# Substitutions at the interface of an antibody Fv with a Bradyrhizobium DUF1330 protein

The starting design was an antibody Fv set against a DUF1330 domain-containing protein from Bradyrhizobium. Its light chain lay mainly against the target's helices, and its heavy chain against strands and loops. All structures and changes in binding were computed, and none was measured experimentally.

Target: MIIFPFGFYVLDGKTPVYVGNDLEAQNTVRAWMEANPDQIRLGFDEVGPMQVLTVFQGSDHGASRSRMDQAPLLFETTISGAPDDLEARRRYNDYDAALGGHAELVGLANSRLS

Starting design: VH: QVQLQESGPGLVKPSETLSLTCTVSGFSDPYSKFHWVRQAPGKGLEWLGVISGGGGAFYNTPFTSRLTISVDTSKNQFSLKLSSVTAADTAVYYCAREFTYYLQHWGQGTLVTVSS VL: EIVLTQSPDFQSVTPKEKVTITCRASQSVLFYLHWYQQKPDQSPKLLIKHADLLQSGIPSRFSGSGSGTDFTLTINSLEAEDAATYYCQQYFFGSLTFGQGTKLEIK

The two are predicted to dock like this:
Amino acid sequence: MIIFPFGFYVLDGKTPVYVGNDLEAQNTVRAWMEANPDQIRLGFDEVGPMQVLTVFQGSDHGASRSRMDQAPLLFETTISGAPDDLEARRRYNDYDAALGGHAELVGLANSRLS
Amino acid sequence: QVQLQESGPGLVKPSETLSLTCTVSGFSDPYSKFHWVRQAPGKGLEWLGVISGGGGAFYNTPFTSRLTISVDTSKNQFSLKLSSVTAADTAVYYCAREFTYYLQHWGQGTLVTVSS
Amino acid sequence: EIVLTQSPDFQSVTPKEKVTITCRASQSVLFYLHWYQQKPDQSPKLLIKHADLLQSGIPSRFSGSGSGTDFTLTINSLEAEDAATYYCQQYFFGSLTFGQGTKLEIK
Repeated sequence: MIIFPFGFYVLDGKTPVYVGNDLEAQNTVRAWMEANPDQIRLGFDEVGPMQVLTVFQGSDHGASRSRMDQAPLLFETTISGAPDDLEARRRYNDYDAALGGHAELVGLANSRLS
Repeated sequence: QVQLQESGPGLVKPSETLSLTCTVSGFSDPYSKFHWVRQAPGKGLEWLGVISGGGGAFYNTPFTSRLTISVDTSKNQFSLKLSSVTAADTAVYYCAREFTYYLQHWGQGTLVTVSS
Repeated sequence: EIVLTQSPDFQSVTPKEKVTITCRASQSVLFYLHWYQQKPDQSPKLLIKHADLLQSGIPSRFSGSGSGTDFTLTINSLEAEDAATYYCQQYFFGSLTFGQGTKLEIK
């Protein structure tokens, strides 16, 4: 029986729901993601040479072990192809916060073009 | 700019412990995930394991009894120890930084030869 | 463990030809399939992330497609500099795996 050092989650609407930390939980989340592909890649924008990508990860993959009393960081926004002072990876425990962060980085990327 | 640099002995005797360190320069993110990948001469890429800034590590199944990955966030370093090495452990060892399930940044690699 | 099987293992190609490399996963990885290029004595370099998203700075002759279990890397007009070994990679809950590699040579 394999037990992972992290948890697996699905979304109910915008709310992460804990499924478990074993192979059965992993398979459940994999099946949910196959049925809900639009809830995984939440945003992708290209701004010139820059890319902004926001995803739901479906697991807390080691991020939450150091934050035992906090909600897991399941959403990640990255900007790449940007100057070093703008390249970033941001993580969120909230769906709407992640979409807001995505929009913020797109705005910053656009301002660097003009 | 962003750089990962592997360091450690290039030669290790059979049955001893292979020990490597990866130093990350240019930026830090305490929630980053870091991987070790190796490549035997003339062979393909083989994943060894991952560690997060929180210290949670997960190892490829063949290595679970011999491999330890650890992180020192105060030094922006993570390390690998592989015990009881044989000639089969001769490889170039890479450290890599993950963005959302893909390996965005790679070190230049360091060759470790296991020779009696 | 999810096994990634690339095809072909080895291909000798002429410049300016279209080249197609495939990667098949033993079970679905959705779109979490990525492609790397490795030239001799160099580290792997990310080409394609999330099946079809071209990494910044990679020439537009490279493209990726597929989802689920069947994925393709395409080089639309091969350049001599594209002679390299290509790897697919998945990492979706648990272990990370690479395909066995596809070596491209110039004829």

Binder residues carry the prefix H: (heavy) or L: (light), and target residues have none. Numbering is sequential along each chain. Initially, CDR-L3 rested on the helix spanning Gln26 to Met33, while CDR-H1 and CDR-H3 met at Arg89. Each mutant was compared with the parent sequence, the best design up to that point.

1. The first mutant combined H:aspartate 29 to glutamate, H:tyrosine 31 to asparagine, H:threonine 100 to lysine and L:leucine 53 to arginine. The original residues' partners included Arg89, Arg91, Glu76 and Phe44, respectively. It scored far below the parent sequence. No reliable pose emerged, so contacts could not explain the loss.

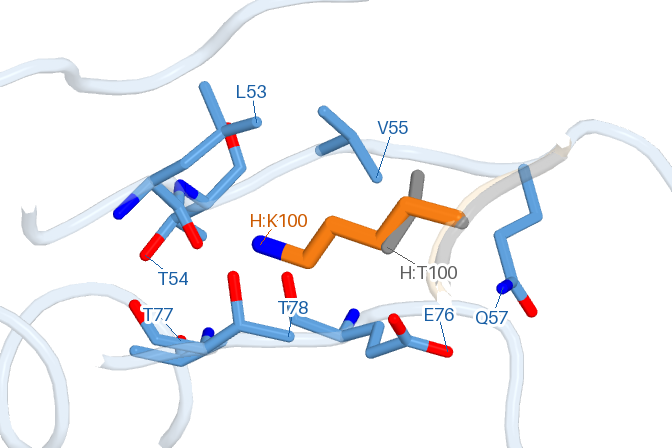
H:threonine 100 to lysine, overlaid on the parent pose near Val55 and Glu76, with the old side chain gray, the new one orange and target residues blue. Here and below, any dashes link polar atoms that lie close in one sampled model; only those that persist from model to model count as bonds in the text.

2. L:phenylalanine 93 to leucine replaced a ring lying against Phe8, Gln26, Val29 and Met33. The predicted effect was neutral. Leucine kept most of these contacts, including the backbone hydrogen bond to Gln26, suggesting that this hydrophobic patch did not require an aromatic ring. The parent sequence was retained.

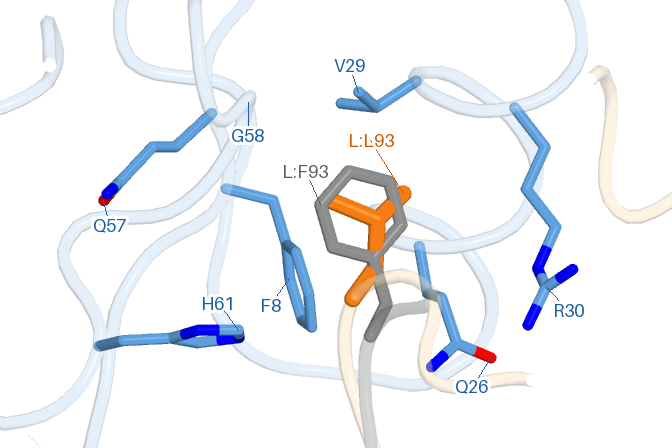
L:phenylalanine 93 to leucine beside Phe8, Gln26 and Val29.

3. H:phenylalanine 58 to valine accompanied L:glutamine 55 to aspartate, L:serine 56 to tyrosine and L:phenylalanine 92 to tyrosine. H:Phe58 had touched Pro5, L:Ser56 the Pro49 backbone, and L:Phe92 both Arg30 and Met33. The modelled interaction weakened. H:Val58 lost Pro5 and L:Tyr92 kept only Met33, losses that perhaps outweighed new packing of L:Tyr56 against Gly81 to Pro83.

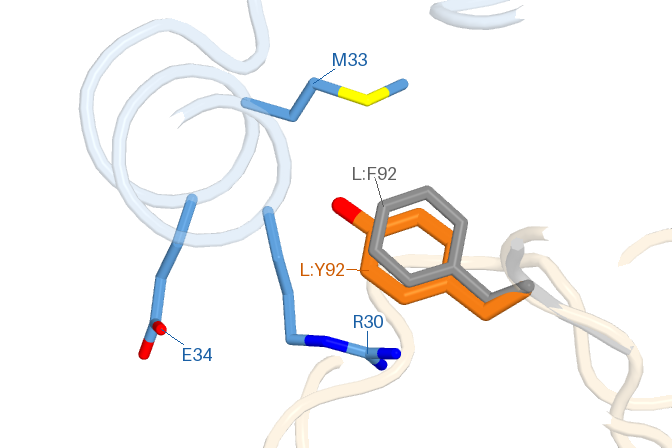
L:phenylalanine 92 to tyrosine near Arg30, Met33 and Glu34.

4. The next mutant carried L:leucine 30 to phenylalanine, L:tyrosine 91 to threonine, L:phenylalanine 93 to glycine and L:glycine 94 to aspartate. L:Leu30 had contacted Met33 and Glu34, L:Tyr91 His61, and L:Phe93 the Phe8 patch. The set was predicted to destabilize the complex severely. No dependable pose remained; emptying the hydrophobic patch was one possible cause.

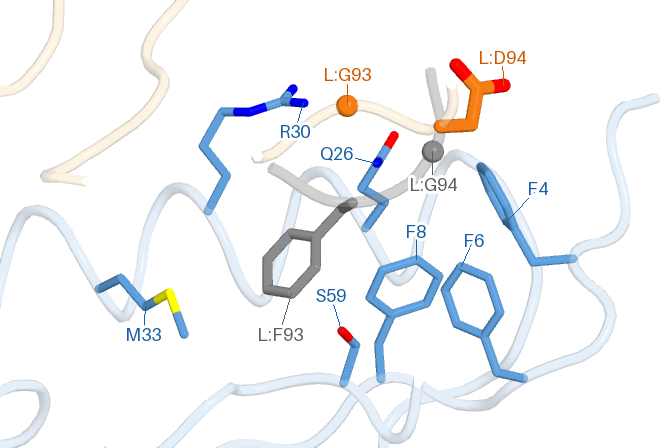
L:phenylalanine 93 to glycine and L:glycine 94 to aspartate near Phe4, Phe8 and Gln26.

5. H:glutamate 98 to tryptophan altered a residue with a backbone hydrogen bond to Arg89. It was predicted to diminish binding. Tryptophan only grazed His61 and Arg89, and H:Thr100 lost Val55, suggesting that a bulky neutral ring suited this basic site less than an acid did.

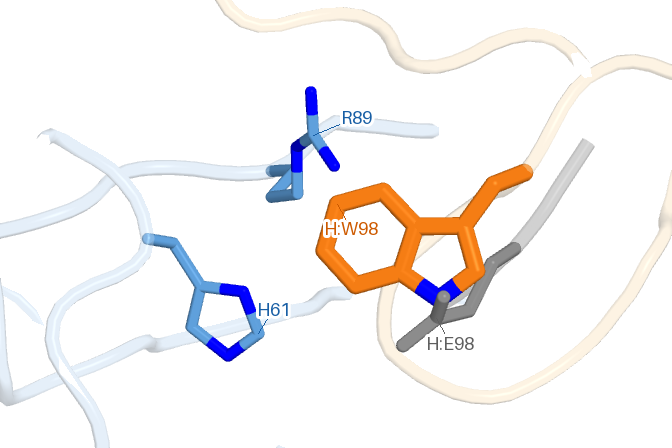
H:glutamate 98 to tryptophan beside His61 and Arg89.

6. H:serine 52 to threonine, H:glutamate 98 to isoleucine, H:tyrosine 101 to asparagine and L:glycine 94 to serine came together. H:Glu98 had bonded to Arg89 and H:Tyr101 to Gln57; the others made marginal contact. The predicted effect was negative. L:Ser94 reached Phe4, but H:Ile98 and H:Asn101 disengaged and H:Thr100 lost its Glu76 hydrogen bonds, pointing to a loosened CDR-H3.

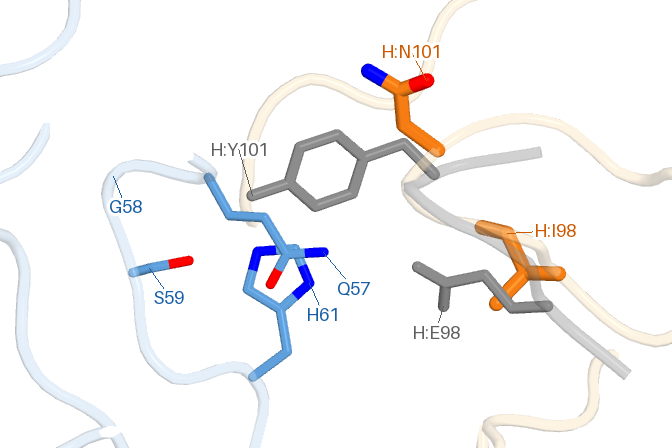
H:tyrosine 101 to asparagine and H:glutamate 98 to isoleucine near Gln57 and His61.

7. H:tyrosine 31 to phenylalanine and H:tyrosine 101 to asparagine joined L:phenylalanine 92 to leucine and L:phenylalanine 93 to leucine. The tyrosines had touched Arg91 and Gln57, respectively, and both phenylalanines Met33. The mutant scored level with the parent sequence, which was kept. H:Phe31 still met Arg91, H:Asn101 bonded to Gln57 and both leucines reached Met33, apparently preserving the main contacts.

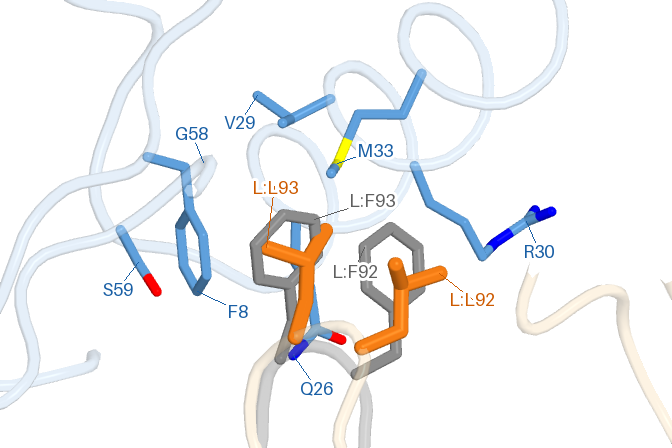
Leucines replacing L:Phe92 and L:Phe93 near Phe8, Arg30 and Met33.

8. H:tyrosine 31 to asparagine was combined with L:leucine 53 to isoleucine, L:glutamine 55 to serine and L:serine 56 to glycine. H:Tyr31 had lain against Ala63, Arg67, Leu73 and Arg91, and L:Leu53 against Arg41, Phe44 and Leu53. Predicted binding was essentially unchanged, and the parent sequence stood. H:Asn31 retained Leu73 and a backbone bond to Arg89, while L:Ile53 kept all its partners, suggesting that the tyrosine ring was dispensable here.

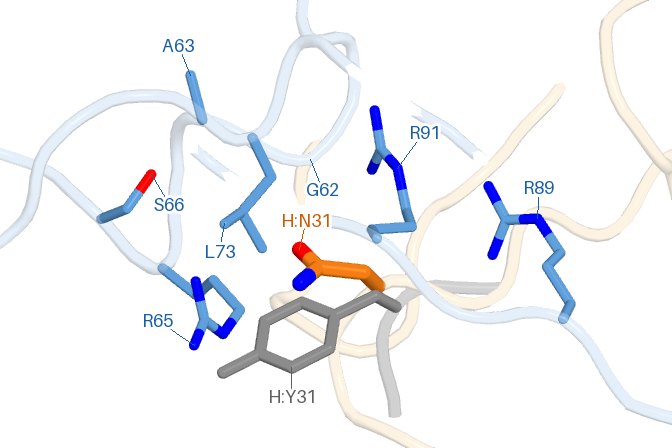
H:tyrosine 31 to asparagine near Leu73, Arg89 and Arg91.

9. H:threonine 100 to lysine was tested alone. Threonine had rested on Val55 and hydrogen-bonded to Glu76. The modelled interaction became far weaker, with no reliable pose. Despite the nearby acid, lysine was probably too long for this site, and it could by itself have accounted for the first mutant's result.

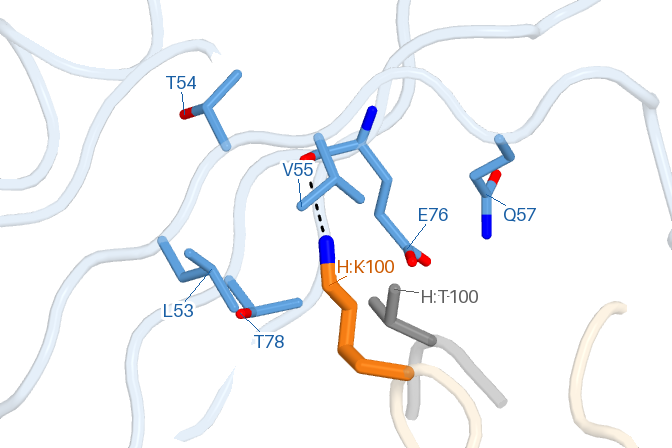
H:threonine 100 to lysine near Val55, Glu76 and Thr78.

10. H:glutamate 98 to aspartate and H:threonine 100 to serine joined L:phenylalanine 92 to leucine and L:phenylalanine 93 to leucine. The heavy-chain pair had engaged Arg89, Val55 and Glu76, and the light-chain pair the Met33 helix. This mutant was predicted to boost binding greatly and became the parent sequence. H:Asp98 added a salt bridge to Arg89, H:Ser100 made only light contact, and both leucines lay against Arg30. Because the leucines had appeared in a neutral mutant, the shorter CDR-H3 side chains were the likelier cause, although neither was isolated.

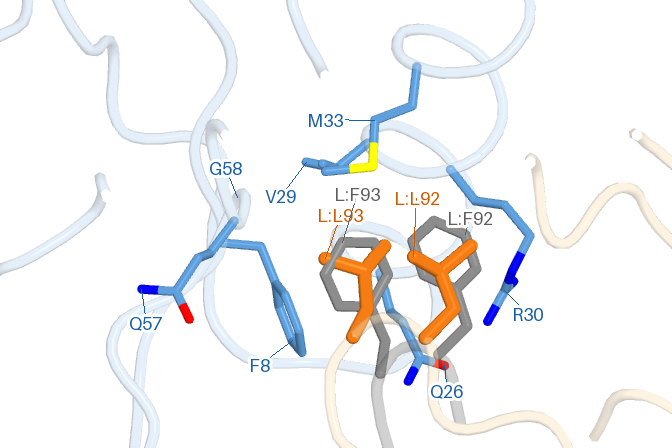
Leucines replacing L:Phe92 and L:Phe93 beside Gln26, Val29 and Arg30.

11. The next substitutions were H:tyrosine 31 to phenylalanine, H:glycine 56 to serine, H:aspartate 98 to asparagine and H:tyrosine 102 to phenylalanine. H:Tyr31 had lain along Arg89 to Arg91, and H:Asp98 had paired with Arg89. The predicted effect was strongly negative. H:Phe31 touched Leu73 and Arg91, while H:Asn98 merely brushed Arg89, so losing the charge pair may have contributed.

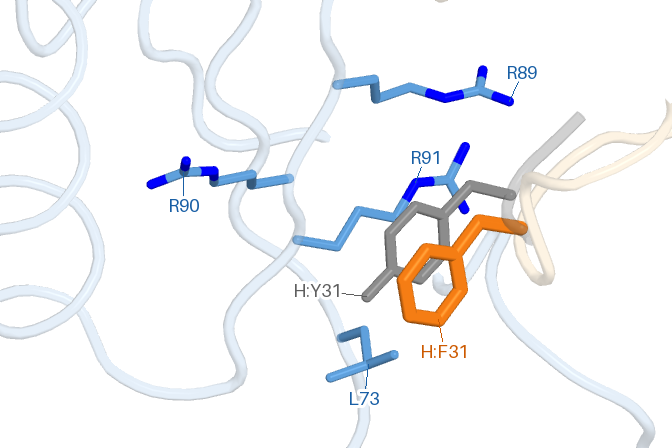
H:tyrosine 31 to phenylalanine near Leu73, Arg89 and Arg91.

12. H:tyrosine 101 to asparagine replaced a residue that hydrogen-bonded to Gln57 and leaned on His61. The mutant scored above the parent sequence and succeeded it. Asparagine made no lasting contact, while L:Gln27 gained packing against Arg30. Removing the ring may have let the Fv settle, but the contacts offered no clear explanation.

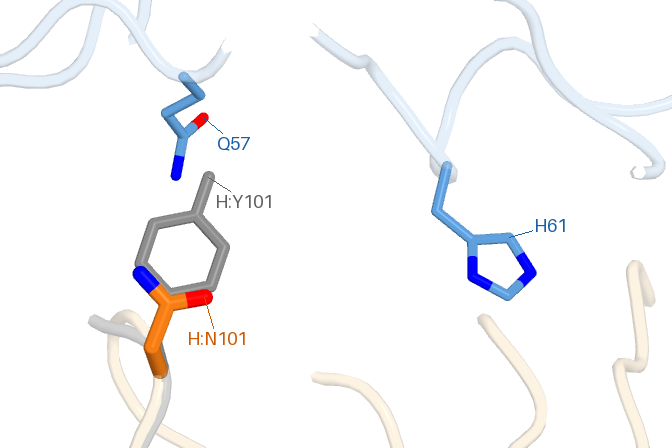
H:tyrosine 101 to asparagine beside Gln57 and His61.

13. H:phenylalanine 58 to asparagine exchanged a ring that covered Ile2, Phe4 and Pro5. The substitution was predicted to destabilize the complex. Asparagine reached only Phe4, presumably being too small and polar for this hydrophobic N-terminal segment.

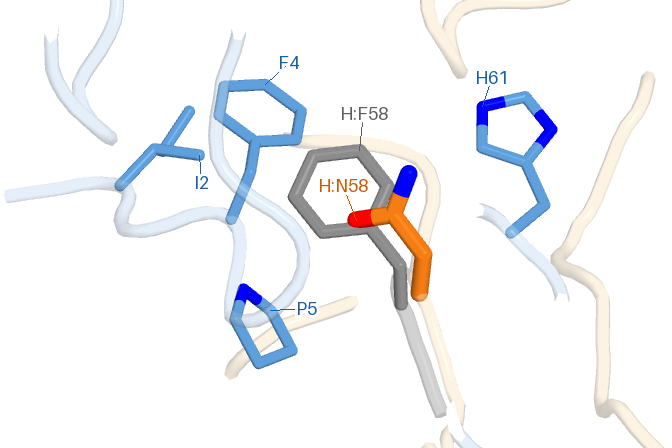
H:phenylalanine 58 to asparagine beside Ile2, Phe4 and Pro5.

14. H:tyrosine 31 to tryptophan, H:serine 100 to tyrosine, L:leucine 30 to tyrosine and L:tyrosine 32 to isoleucine were introduced together. H:Tyr31 had contacted Arg89 and Arg91, and L:Leu30 Met33 and Ile40; the others touched lightly. The mutant scored far below the parent sequence. H:Tyr100 gained contacts with Val55, Gln57, Glu76 and Thr78, but H:Trp31 left Arg89 and the pose shifted, possibly to accommodate the added bulk.

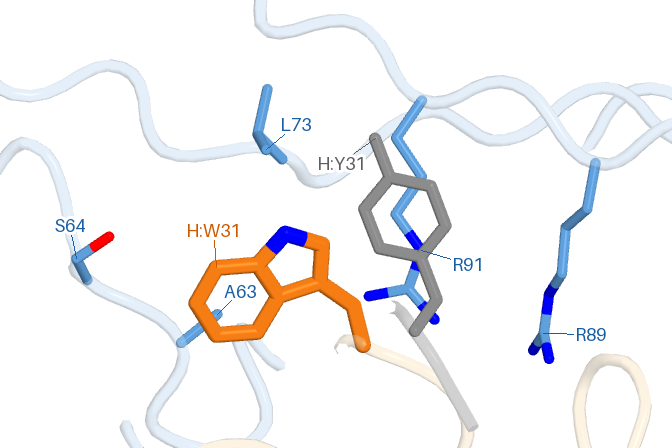
H:tyrosine 31 to tryptophan near Ala63, Ser64 and Arg91.

15. H:phenylalanine 58 to valine and H:aspartate 98 to tryptophan accompanied L:glutamine 27 to tyrosine and L:serine 28 to lysine. The original residues had touched the N-terminal segment, Arg89 (by now only lightly), Arg30 and Glu34, respectively. The modelled interaction weakened sharply. H:Val58 exchanged Ile2 for Phe6, L:Tyr27 lacked the Arg30 hydrogen bond, and H:Trp98 grazed Arg89. Tryptophan, unfavorable alone earlier, probably contributed.

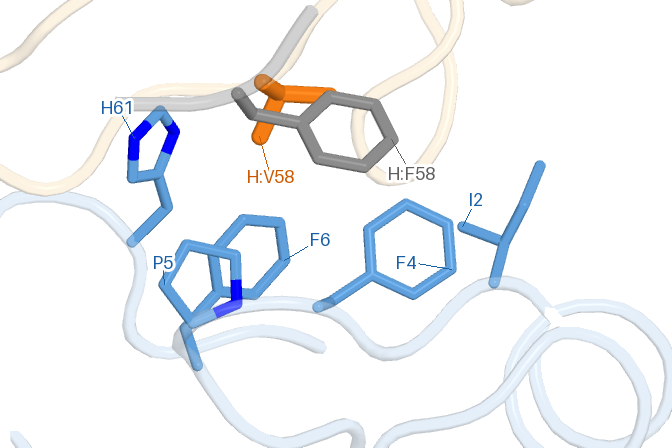
H:phenylalanine 58 to valine near Ile2, Phe4, Pro5 and Phe6.

16. H:phenylalanine 99 to leucine and H:glutamine 104 to lysine were made with L:glutamine 27 to leucine and L:phenylalanine 31 to valine. H:Phe99 had covered Thr78 and Arg89, the glutamines had bonded to Glu87 and Arg30, and L:Phe31 had touched Arg41. The combination was predicted to diminish binding greatly. H:Lys104 formed a salt bridge with Glu87, which apparently could not offset losing Thr78, Arg41 and the Arg30 hydrogen bond.

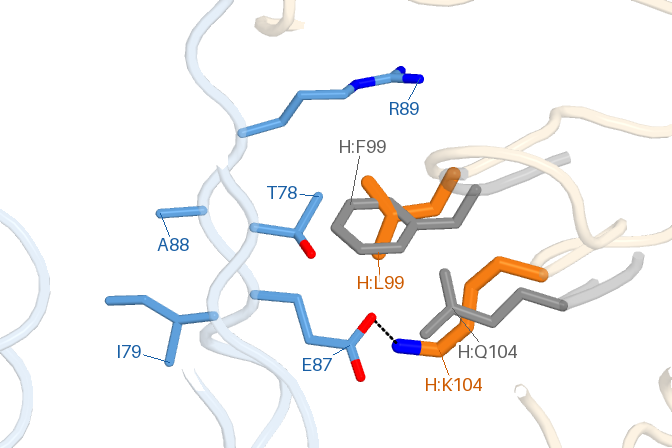
H:phenylalanine 99 to leucine and H:glutamine 104 to lysine near Thr78, Glu87 and Arg89.

17. H:tyrosine 31 to phenylalanine and H:lysine 33 to glutamate came with L:tyrosine 32 to phenylalanine and L:serine 95 to isoleucine. H:Tyr31 had touched Arg89 and Arg91, H:Lys33 had lain on His61 near Arg91, and L:Ser95 had bonded to Gln26. The predicted effect was neutral, leaving the parent sequence in place. H:Glu33 bonded to the Gly62 backbone, L:Phe32 met Ile40 and L:Ile95 met Phe4. Lost hydrogen bonds to Gln26 and His61 may have balanced these gains.

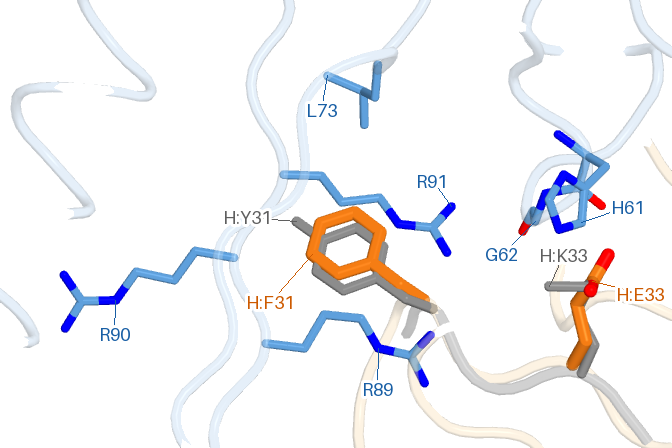
H:tyrosine 31 to phenylalanine and H:lysine 33 to glutamate near His61, Gly62 and Arg91.

The best design was mutant 12, whose predicted binding stood far above that of the starting design, with a confidently modelled interface. It carried H:Asp98, H:Ser100, H:Asn101, L:Leu92 and L:Leu93.

Final design: VH: QVQLQESGPGLVKPSETLSLTCTVSGFSDPYSKFHWVRQAPGKGLEWLGVISGGGGAFYNTPFTSRLTISVDTSKNQFSLKLSSVTAADTAVYYCARDFSNYLQHWGQGTLVTVSS VL: EIVLTQSPDFQSVTPKEKVTITCRASQSVLFYLHWYQQKPDQSPKLLIKHADLLQSGIPSRFSGSGSGTDFTLTINSLEAEDAATYYCQQYLLGSLTFGQGTKLEIK

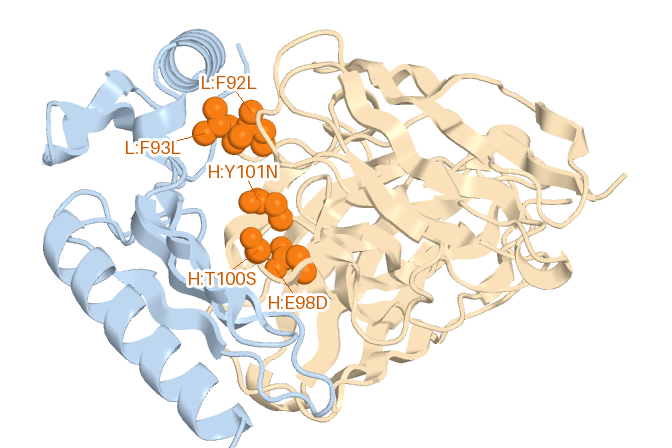
The final complex, with the target pale blue, the binder pale orange and substituted side chains as orange spheres.

Overall, the predictions favored hydrophobic contacts at several sites: leucine or phenylalanine at L:93 against Phe8, Val29 and Met33, and phenylalanine at H:58 against the N-terminal segment. They also supported keeping H:Phe99 over Thr78 and Arg89, L:Leu30 on Met33, L:Phe31 on Arg41 and L:Gln27 bonded to Arg30, although these were changed only in combination. H:31 appeared more tolerant, accepting phenylalanine or asparagine in some backgrounds.

Around H:Phe99, the predictions favored compact polar residues: an acid at H:98 near Arg89, serine or threonine at H:100 near Glu76 and, in the improved background, asparagine at H:101. They disfavored tryptophan at H:98, lysine at H:100 and asparagine at H:58, as well as combinations that added several bulky rings or stripped the side chain from L:93.